# Minibinder substitutions against a CopG domain protein

The target was the ribbon-helix-helix protein CopG domain-containing protein from Enterobacterales.

Target sequence: MGTSNDHLKFFRLRIDEDIIEKINREAQIKDGMKQDLISDVADWFATQRSKGEIPPRYFASRTCAEYEGIWVRKETAKRIEELAKTDGTNASRVLYTALARYVEKK

Starting binder: MSEREVMVEAVRRAAADILRLRENGELNLETKGRAYLRGYLYIEEQLGPDDEELLALQEVANAAIDLVVGDGMDPEEALERAVRYFQ

Modelled complex:
Amino acid sequence: MGTSNDHLKFFRLRIDEDIIEKINREAQIKDGMKQDLISDVADWFATQRSKGEIPPRYFASRTCAEYEGIWVRKETAKRIEELAKTDGTNASRVLYTALARYVEKK
Amino acid sequence: MSEREVMVEAVRRAAADILRLRENGELNLETKGRAYLRGYLYIEEQLGPDDEELLALQEVANAAIDLVVGDGMDPEEALERAVRYFQ
């Protein structure tokens, strides 16, 4: 749907096709919106980081991967931006790592 | 053009696009995303940053564009605010 969504924030990052496919499939199975699933994954990651369950190590995406545009809830984006600042990286790197770790743990 | 001047211009262009789309009833996730992407493309063309630097510049630009579109802030002021947030 093409409605205006002032509650969402845009990011562009390189991400592996298999990770995107798994996210798309899960959103379809849950009959949910892709941006909500991605936001939930990012929130999960931020929570795991705050609990010390995941170390502050961030993955570099592959240079051959395609750029993807993703939308994230603004409140989630703020958490991710704050985490990135604390951990000395950028929000796109945190988002990539969150998605990669989420998919790998399934 | 200096990095700051490039960033201000990218922010100005992307925000102006978004505001025009909103005014014309054409704003949606696809068209808004394309406006951000055009701003990022301008940054890439003018500065030629590596992937890591580009990601950081995109975050600063994103925050500044949001301040212009959401709060009506001047692009130069918005960029200065965004830069301080990420320091």
């Amino acid at each position: 749907m093409g409605t205006s969504n002032d509650h969402l924030k845009f990011f562009r990052l390189r991400i592996d096709e298999d990770i995107i496919e798994k996210i798309n499939r899960e959103a379809q199975i849950k009959d949910g919106m892709k941006q909500d699933l991605i936001s939930d994954v990012a929130d999960w990651f931020a929570t795991q980081r705050s609990k010390g369950e995941i170390p502050p190590r961030y993955f570099a995406s592959r240079t051959c991967a395609e750029y993807e545009g993703i939308w994230v809830r603004k409140e989630t984006a703020k958490r991710i931006e704050e985490l990135a600042k604390t951990d000395g990286t950028n929000a796109s790197r945190v988002l990539y790592t969150a998605l990669a770790r989420y998919v790998e743990k399934k | 053009m200096s990095e700051r001047e490039v960033m201000v211009e990218a922010v100005r262009r992307a925000a102006a696009d978004i505001l025009r789309l909103r005014e014309n009833g054409e704003l949606n996730l696809e068209t808004k995303g394309r406006a951000y992407l055009r701003g990022y493309l301008y940054i890439e063309e003018q500065l030629g940053p590596d992937d890591e630097e580009l990601l950081a510049l995109q975050e600063v630009a994103n925050a500044a564009i949001d301040l212009v579109v959401g709060d009506g802030m001047d692009p130069e002021e918005a960029l200065e605010r965004a830069v301080r947030y990420f320091q």

All structures and outcomes were computed predictions, and none was confirmed by experiment.

## N28D+E59W

Binder loop residue Asn28 had no stable contact, while Glu59 in helix 3 lay against target Asn90 and Ala91 and hydrogen-bonded to the Ala91 and Ser92 backbone. With these substitutions, predicted binding fell sharply. No reliable pose emerged; tryptophan may have been unable to replace the carboxylate's hydrogen bonds.

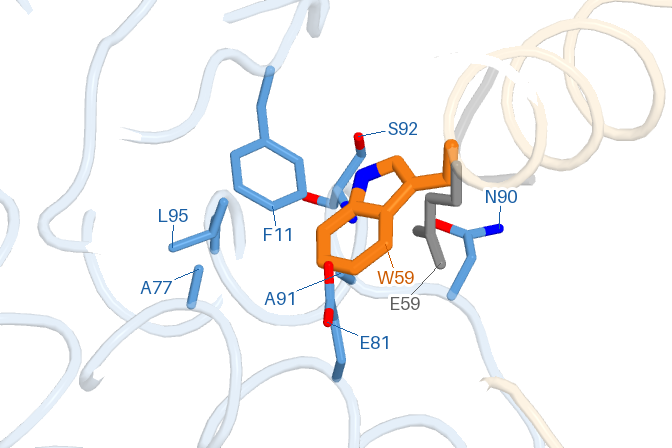
E59W overlaid on the parent's pose near target Asn90, Ala91 and Ser92, with the old side chain gray, the new orange and target residues blue. Here and below, any dashes link polar atoms that lie close in one sampled model; only those that persist from model to model count as bonds in the text.

## Y36F+E44I+Q58N

In binder helix 2, Tyr36 rested on target Phe10 and Trp71, and Glu44 formed a salt bridge with target Arg12. Binder Gln58 hydrogen-bonded to that arginine's backbone and side chain. The target was predicted to find this mutant a far looser partner. Its placement was uncertain, but losing an acid and shortening an amide plausibly released Arg12.

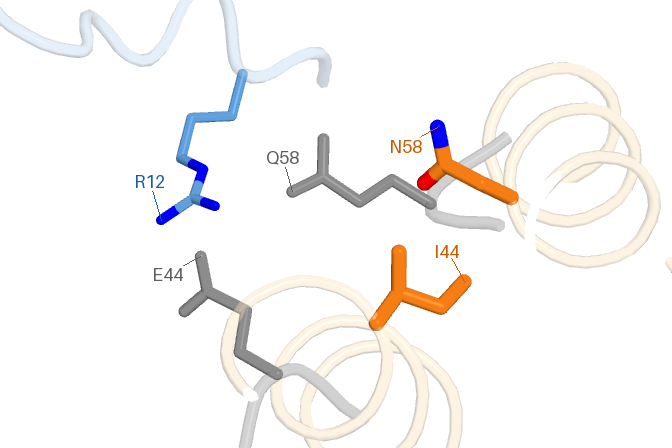
Q58N and E44I overlaid on the parent's pose beside target Arg12.

## A56E+N62D+D66E

Along binder helix 3, Ala56 grazed target Asn90, Asn62 touched target Lys9 and hydrogen-bonded to the Phe10 backbone, and Asp66 paired with that lysine. The mutant's predicted grip was looser than the parent's. Without a dependable pose, the cause remained unclear.

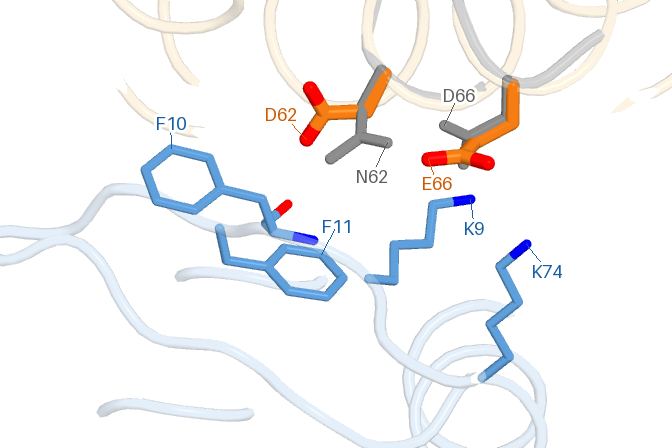
N62D and D66E overlaid on the parent's pose near target Lys9 and Phe10.

## L37S

Leu37 in binder helix 2 sat against target Phe10 and Arg12. Swapped into the parent, serine severely impaired predicted binding. The complex could not be modelled reliably, but a small polar side chain probably gave up leucine's nonpolar packing.

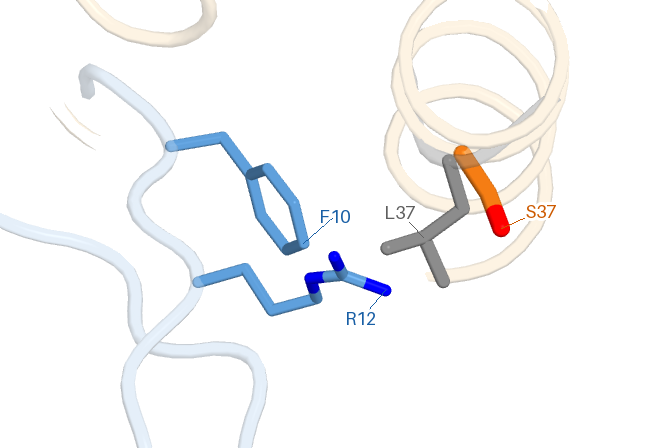
L37S overlaid on the parent's pose beside target Phe10 and Arg12.

## L55E+D66E

In binder helix 3, Leu55 touched target Ser92 and Asp66 paired with target Lys9. When both became glutamate, predicted binding went down. The pose was uncertain; burying a charge or lengthening the salt-bridging acid could have been responsible.

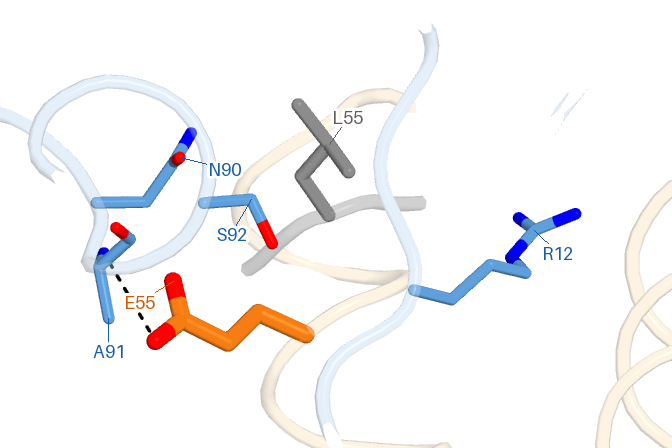
L55E near target Asn90, Ala91 and Ser92.

## L29I+D51Q+L55H

Leu29 in binder helix 2 nestled against target Asn5, Leu8 and Trp71. Binder Asp51 paired with target Arg14, and binder Leu55 met target Ser92. Engineering in all three substitutions gave a much looser predicted partner. No trustworthy pose was available, and altered packing could not be separated from lost charge.

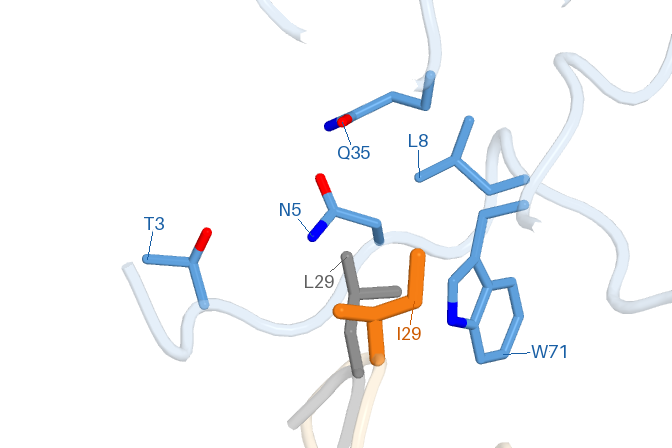
L29I overlaid on the parent's pose near target Asn5, Leu8 and Trp71.

## L41D

Leu41 in binder helix 2 made no consistent target contact. The mutant's predicted grip was far tighter, and it became the parent. Asp41 formed a salt bridge with target Arg12, joining binder Glu44, and a second carboxylate probably held the positive guanidinium group more firmly. Binder Asn62 and Tyr85 also gained hydrogen bonds to target Lys9 and Glu81, respectively.

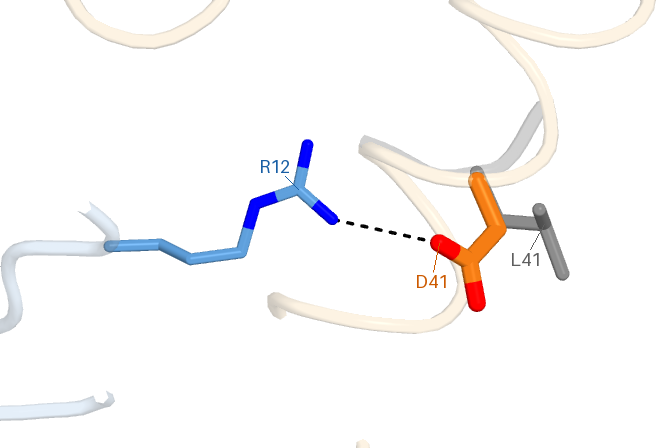
L41D beside target Arg12.

## L29V+E59N

Binder Leu29 contacted target Asn5, Leu8 and Trp71, while binder Glu59 engaged the target's Asn90 to Ser92 stretch. Swapped into the parent, the pair greatly impaired predicted binding. No convincing pose resulted; both shorter side chains may have fallen out of reach of their partners.

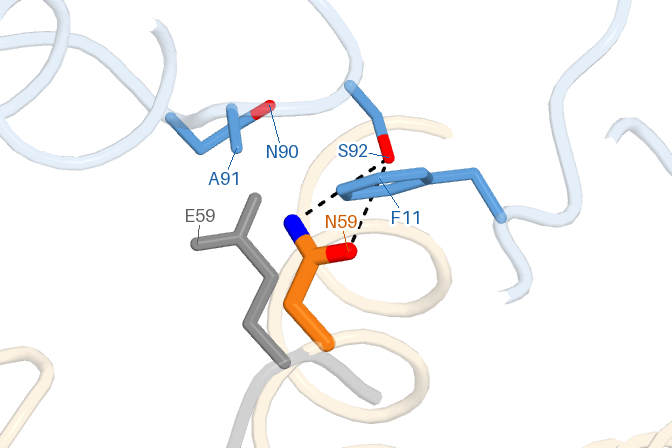
E59N near target Asn90, Ala91 and Ser92.

## N62A

Binder Asn62 hydrogen-bonded to target Lys9 and the Phe10 backbone. With alanine there, predicted binding dropped steeply. Ala62 only brushed Lys9, suggesting that this parent depended on the amide's bonds to the target strand.

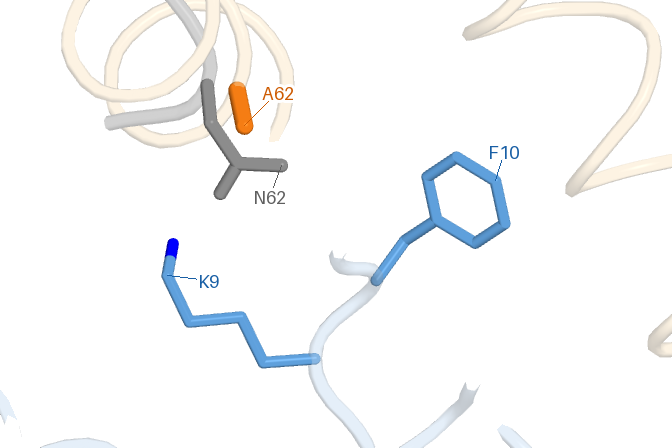
N62A beside target Lys9 and Phe10.

## Y36K+L54Y+E59Q

Binder Tyr36 lay on target Phe10 and Trp71, Leu54 skimmed target Arg12 and Tyr67, and Glu59 bonded to the target's Ala91 and Ser92 backbone. The target was expected to find this mutant a far looser partner. Its pose was unresolved, though lost aromatic packing and a neutralized Glu59 were both plausible causes.

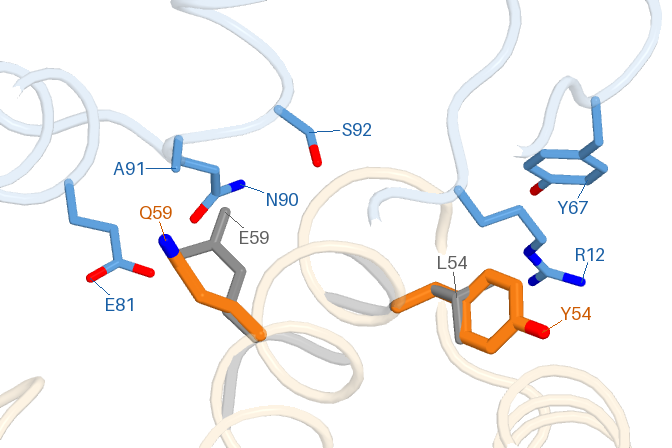
E59Q and L54Y overlaid on the parent's pose near target Arg12, Tyr67, Ala91 and Ser92.

## L37S in the L41D background

Binder Leu37 still leaned on target Phe10 and Arg12. The serine mutant's predicted grip was far looser than the parent's. Again no reliable pose emerged, so the added salt bridge apparently could not make up for leucine's packing.

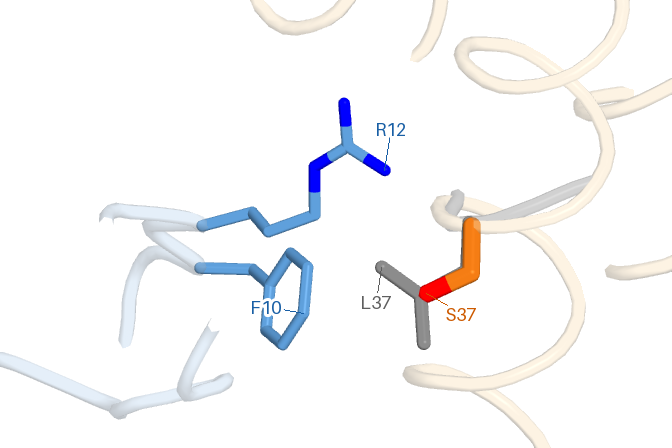
L37S overlaid on the parent's pose near target Phe10 and Arg12.

## L29Q+Q87Y

Binder Leu29 touched target Asn5, Leu8 and Trp71, and the binder's terminal Gln87 grazed target Lys85. Introduced into the parent, these substitutions impaired predicted binding. Gln29 kept the Trp71 contact and hydrogen-bonded to target Gln35, while Tyr87 found no lasting partner. The new bond perhaps failed to repay the lost packing.

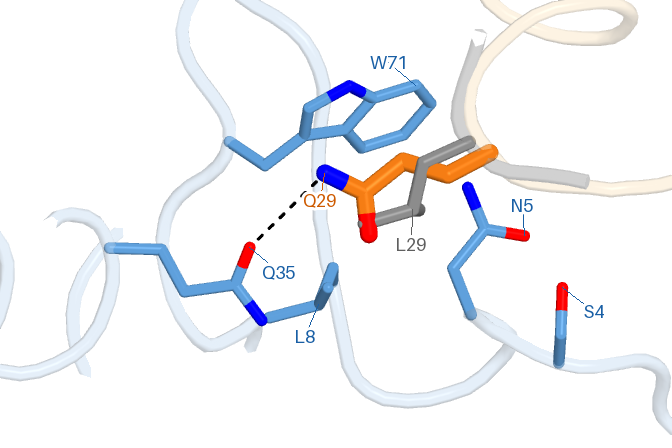
L29Q among target Asn5, Leu8, Gln35 and Trp71.

## N28H+Y36M

Binder Asn28 lacked a stable contact, whereas Tyr36 spanned target Phe10 and Trp71. With both replaced, predicted binding went far down. His28 brushed target Asn5, and Met36 retained only Phe10. Binder Gln58 gained packing against target Arg12, but Asn62 lost its bond to target Lys9. Covering both target rings may have required an aromatic side chain.

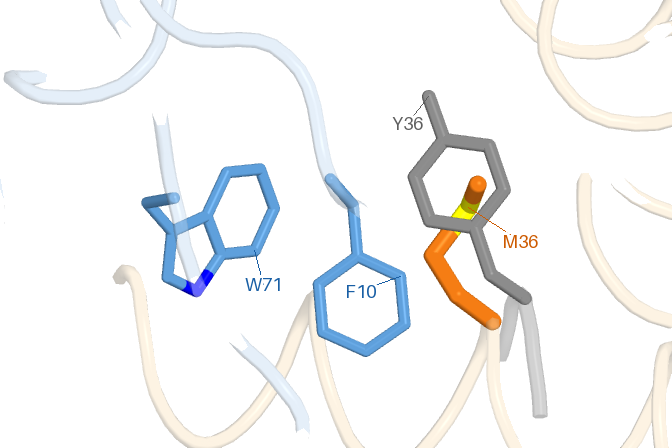
Y36M beside target Phe10 and Trp71.

## A56N+G70E

In binder helix 3, Ala56 lightly touched target Asn90 and Gly70 had no consistent partner. The target was predicted to find this mutant a tighter partner, and it became the parent. Asn56 hydrogen-bonded to Asn90, and Glu70 formed a salt bridge with target Lys74, despite lying near the like-charged target Asp6. Either new bond could have supplied the gain.

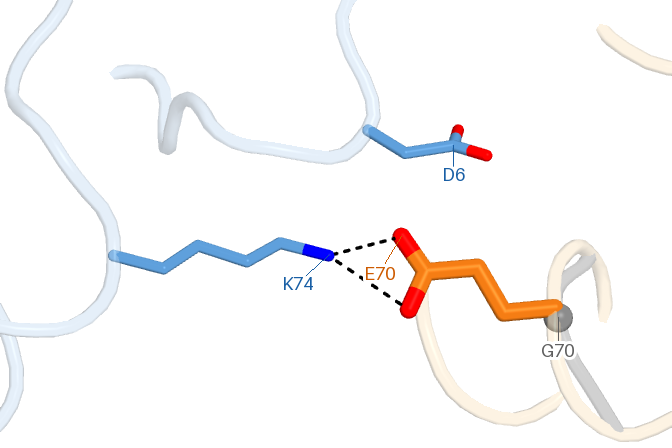
G70E near target Asp6 and Lys74.

## G33S+Y40F+N62A

In binder helix 2, Gly33 grazed target Phe10 and Trp71, and Tyr40 rested on target Phe10 and Arg12. Binder Asn62 bonded to target Lys9 and the Phe10 backbone. The mutant's predicted grip was tighter, and all three substitutions were carried forward.

Ser33 pressed against Phe10 and hydrogen-bonded to Trp71, Phe40 preserved tyrosine's packing, and Ala62 made only glancing contacts. Binder Lys32 gained a salt bridge to target Asp6, while binder Asp51 lost its bridge to target Arg14. Since N62A alone had been costly, the accompanying substitutions or the newer parent probably compensated.

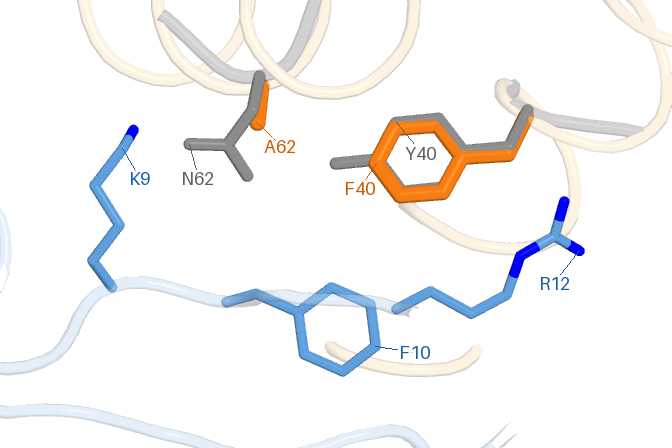
Y40F and N62A near target Lys9, Phe10 and Arg12.

## A63S+E70R+F86W

Binder Ala63 skimmed target Lys9, Glu70 paired with target Lys74, and Phe86 in helix 4 touched target Glu81. Swapped into the parent, the substitutions impaired predicted binding. Ser63 changed little and Trp86 added contact with target Lys85, but binder Lys32 lost its salt bridge. Arg70 put a positive charge beside Lys74, likely turning attraction into repulsion.

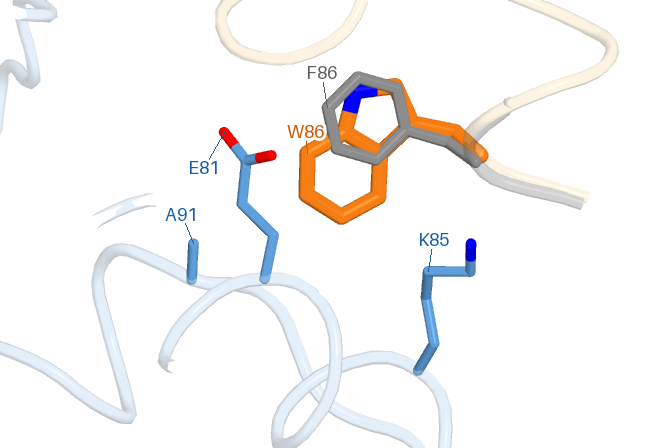
F86W near target Glu81 and Lys85.

## E52Q+E59T+A63W

Binder Glu52 bonded to target Asn90 and Arg93, Glu59 held target Asn90 through Ser92, and Ala63 grazed target Lys9. With these substitutions, predicted binding fell sharply. Gln52 and Thr59 kept only faint contacts, and binder Lys32, Glu44 and Asn56 lost polar bonds. Those losses apparently outweighed Trp63's packing against target Lys9 and Glu81 and a restored bridge from binder Asp51.

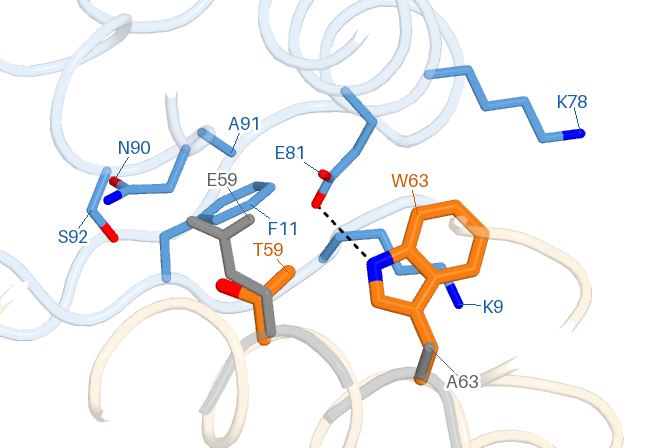
E59T and A63W near target Lys9, Glu81, Ala91 and Ser92.

## S33G+E44K+L54F

Binder Ser33 engaged target Phe10 and Trp71, Glu44 paired with target Arg12, and Leu54 brushed target Arg12 and Tyr67. Engineered together, the substitutions made a far looser predicted partner. Gly33 scarcely reached the rings, Lys44 had no stable contact, Phe54 stayed peripheral, and binder Lys32 lost its bridge. Removing the hydroxyl and reversing a charge near Arg12 may both have contributed.

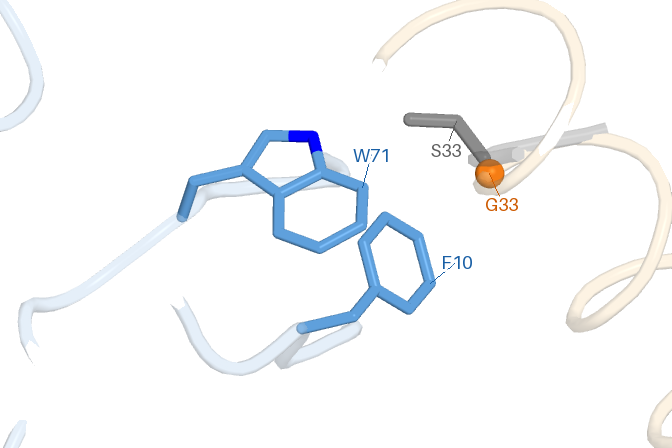
S33G beside target Phe10 and Trp71.

## S33Y

Binder Ser33 lay against target Phe10 and hydrogen-bonded to Trp71. The tyrosine mutant's predicted grip was far looser. Tyr33 contacted target Phe10 and Gly69 without that bond. Binder Leu37 lost its Phe10 packing, and binder Lys32 and Asp41 lost salt bridges, although Asp51 regained one. The bulky ring probably displaced helix 2.

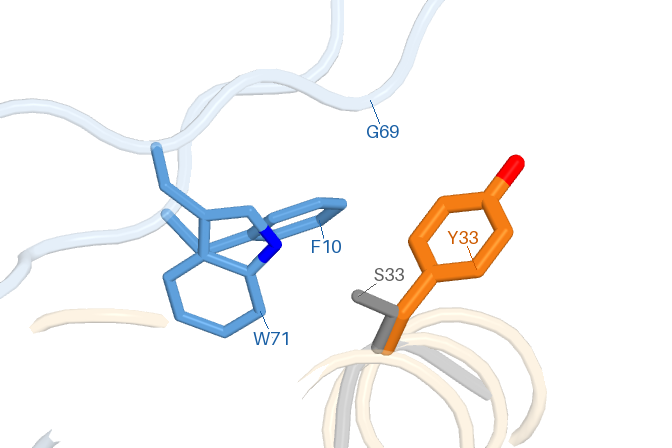
S33Y near target Phe10, Gly69 and Trp71.

## G33S+Y40F+L41D+A56N+N62A+G70E

The best design carried these six substitutions and was predicted to bind far better than the starting binder.

Final binder: MSEREVMVEAVRRAAADILRLRENGELNLETKSRAYLRGFDYIEEQLGPDDEELLNLQEVAAAAIDLVVEDGMDPEEALERAVRYFQ

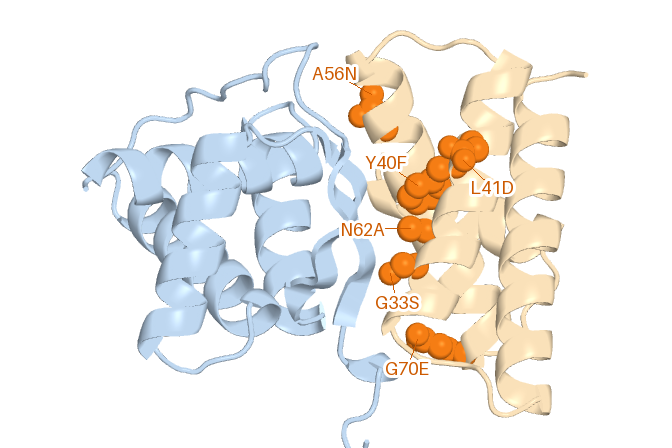
The final complex, with the target pale blue, the binder pale orange and the substituted side chains as orange spheres.

On binder helix 2, the predictions favored leucines at 29 and 37 and aromatic rings at 36 and 40, covering the target's Leu8, Phe10 and Trp71 patch, with a small serine at 33. Target Arg12 was best served by acids at binder positions 41 and 44 and glutamine at 58. Of these preferences, single substitutions isolated only those at 33, 37 and 41.

On helix 3, the favored designs set Glu52, Leu55, Asn56 and Glu59 against target Asn90 through Arg93, with acids at 66 and 70 facing target Lys9 and Lys74. This evidence came from combined substitutions.

The predictions argued against bulk at binder position 33, serine at 37, replacing Glu59, and positive charges facing target Arg12 or Lys74. Giving up Asn62 was tolerated only alongside other substitutions.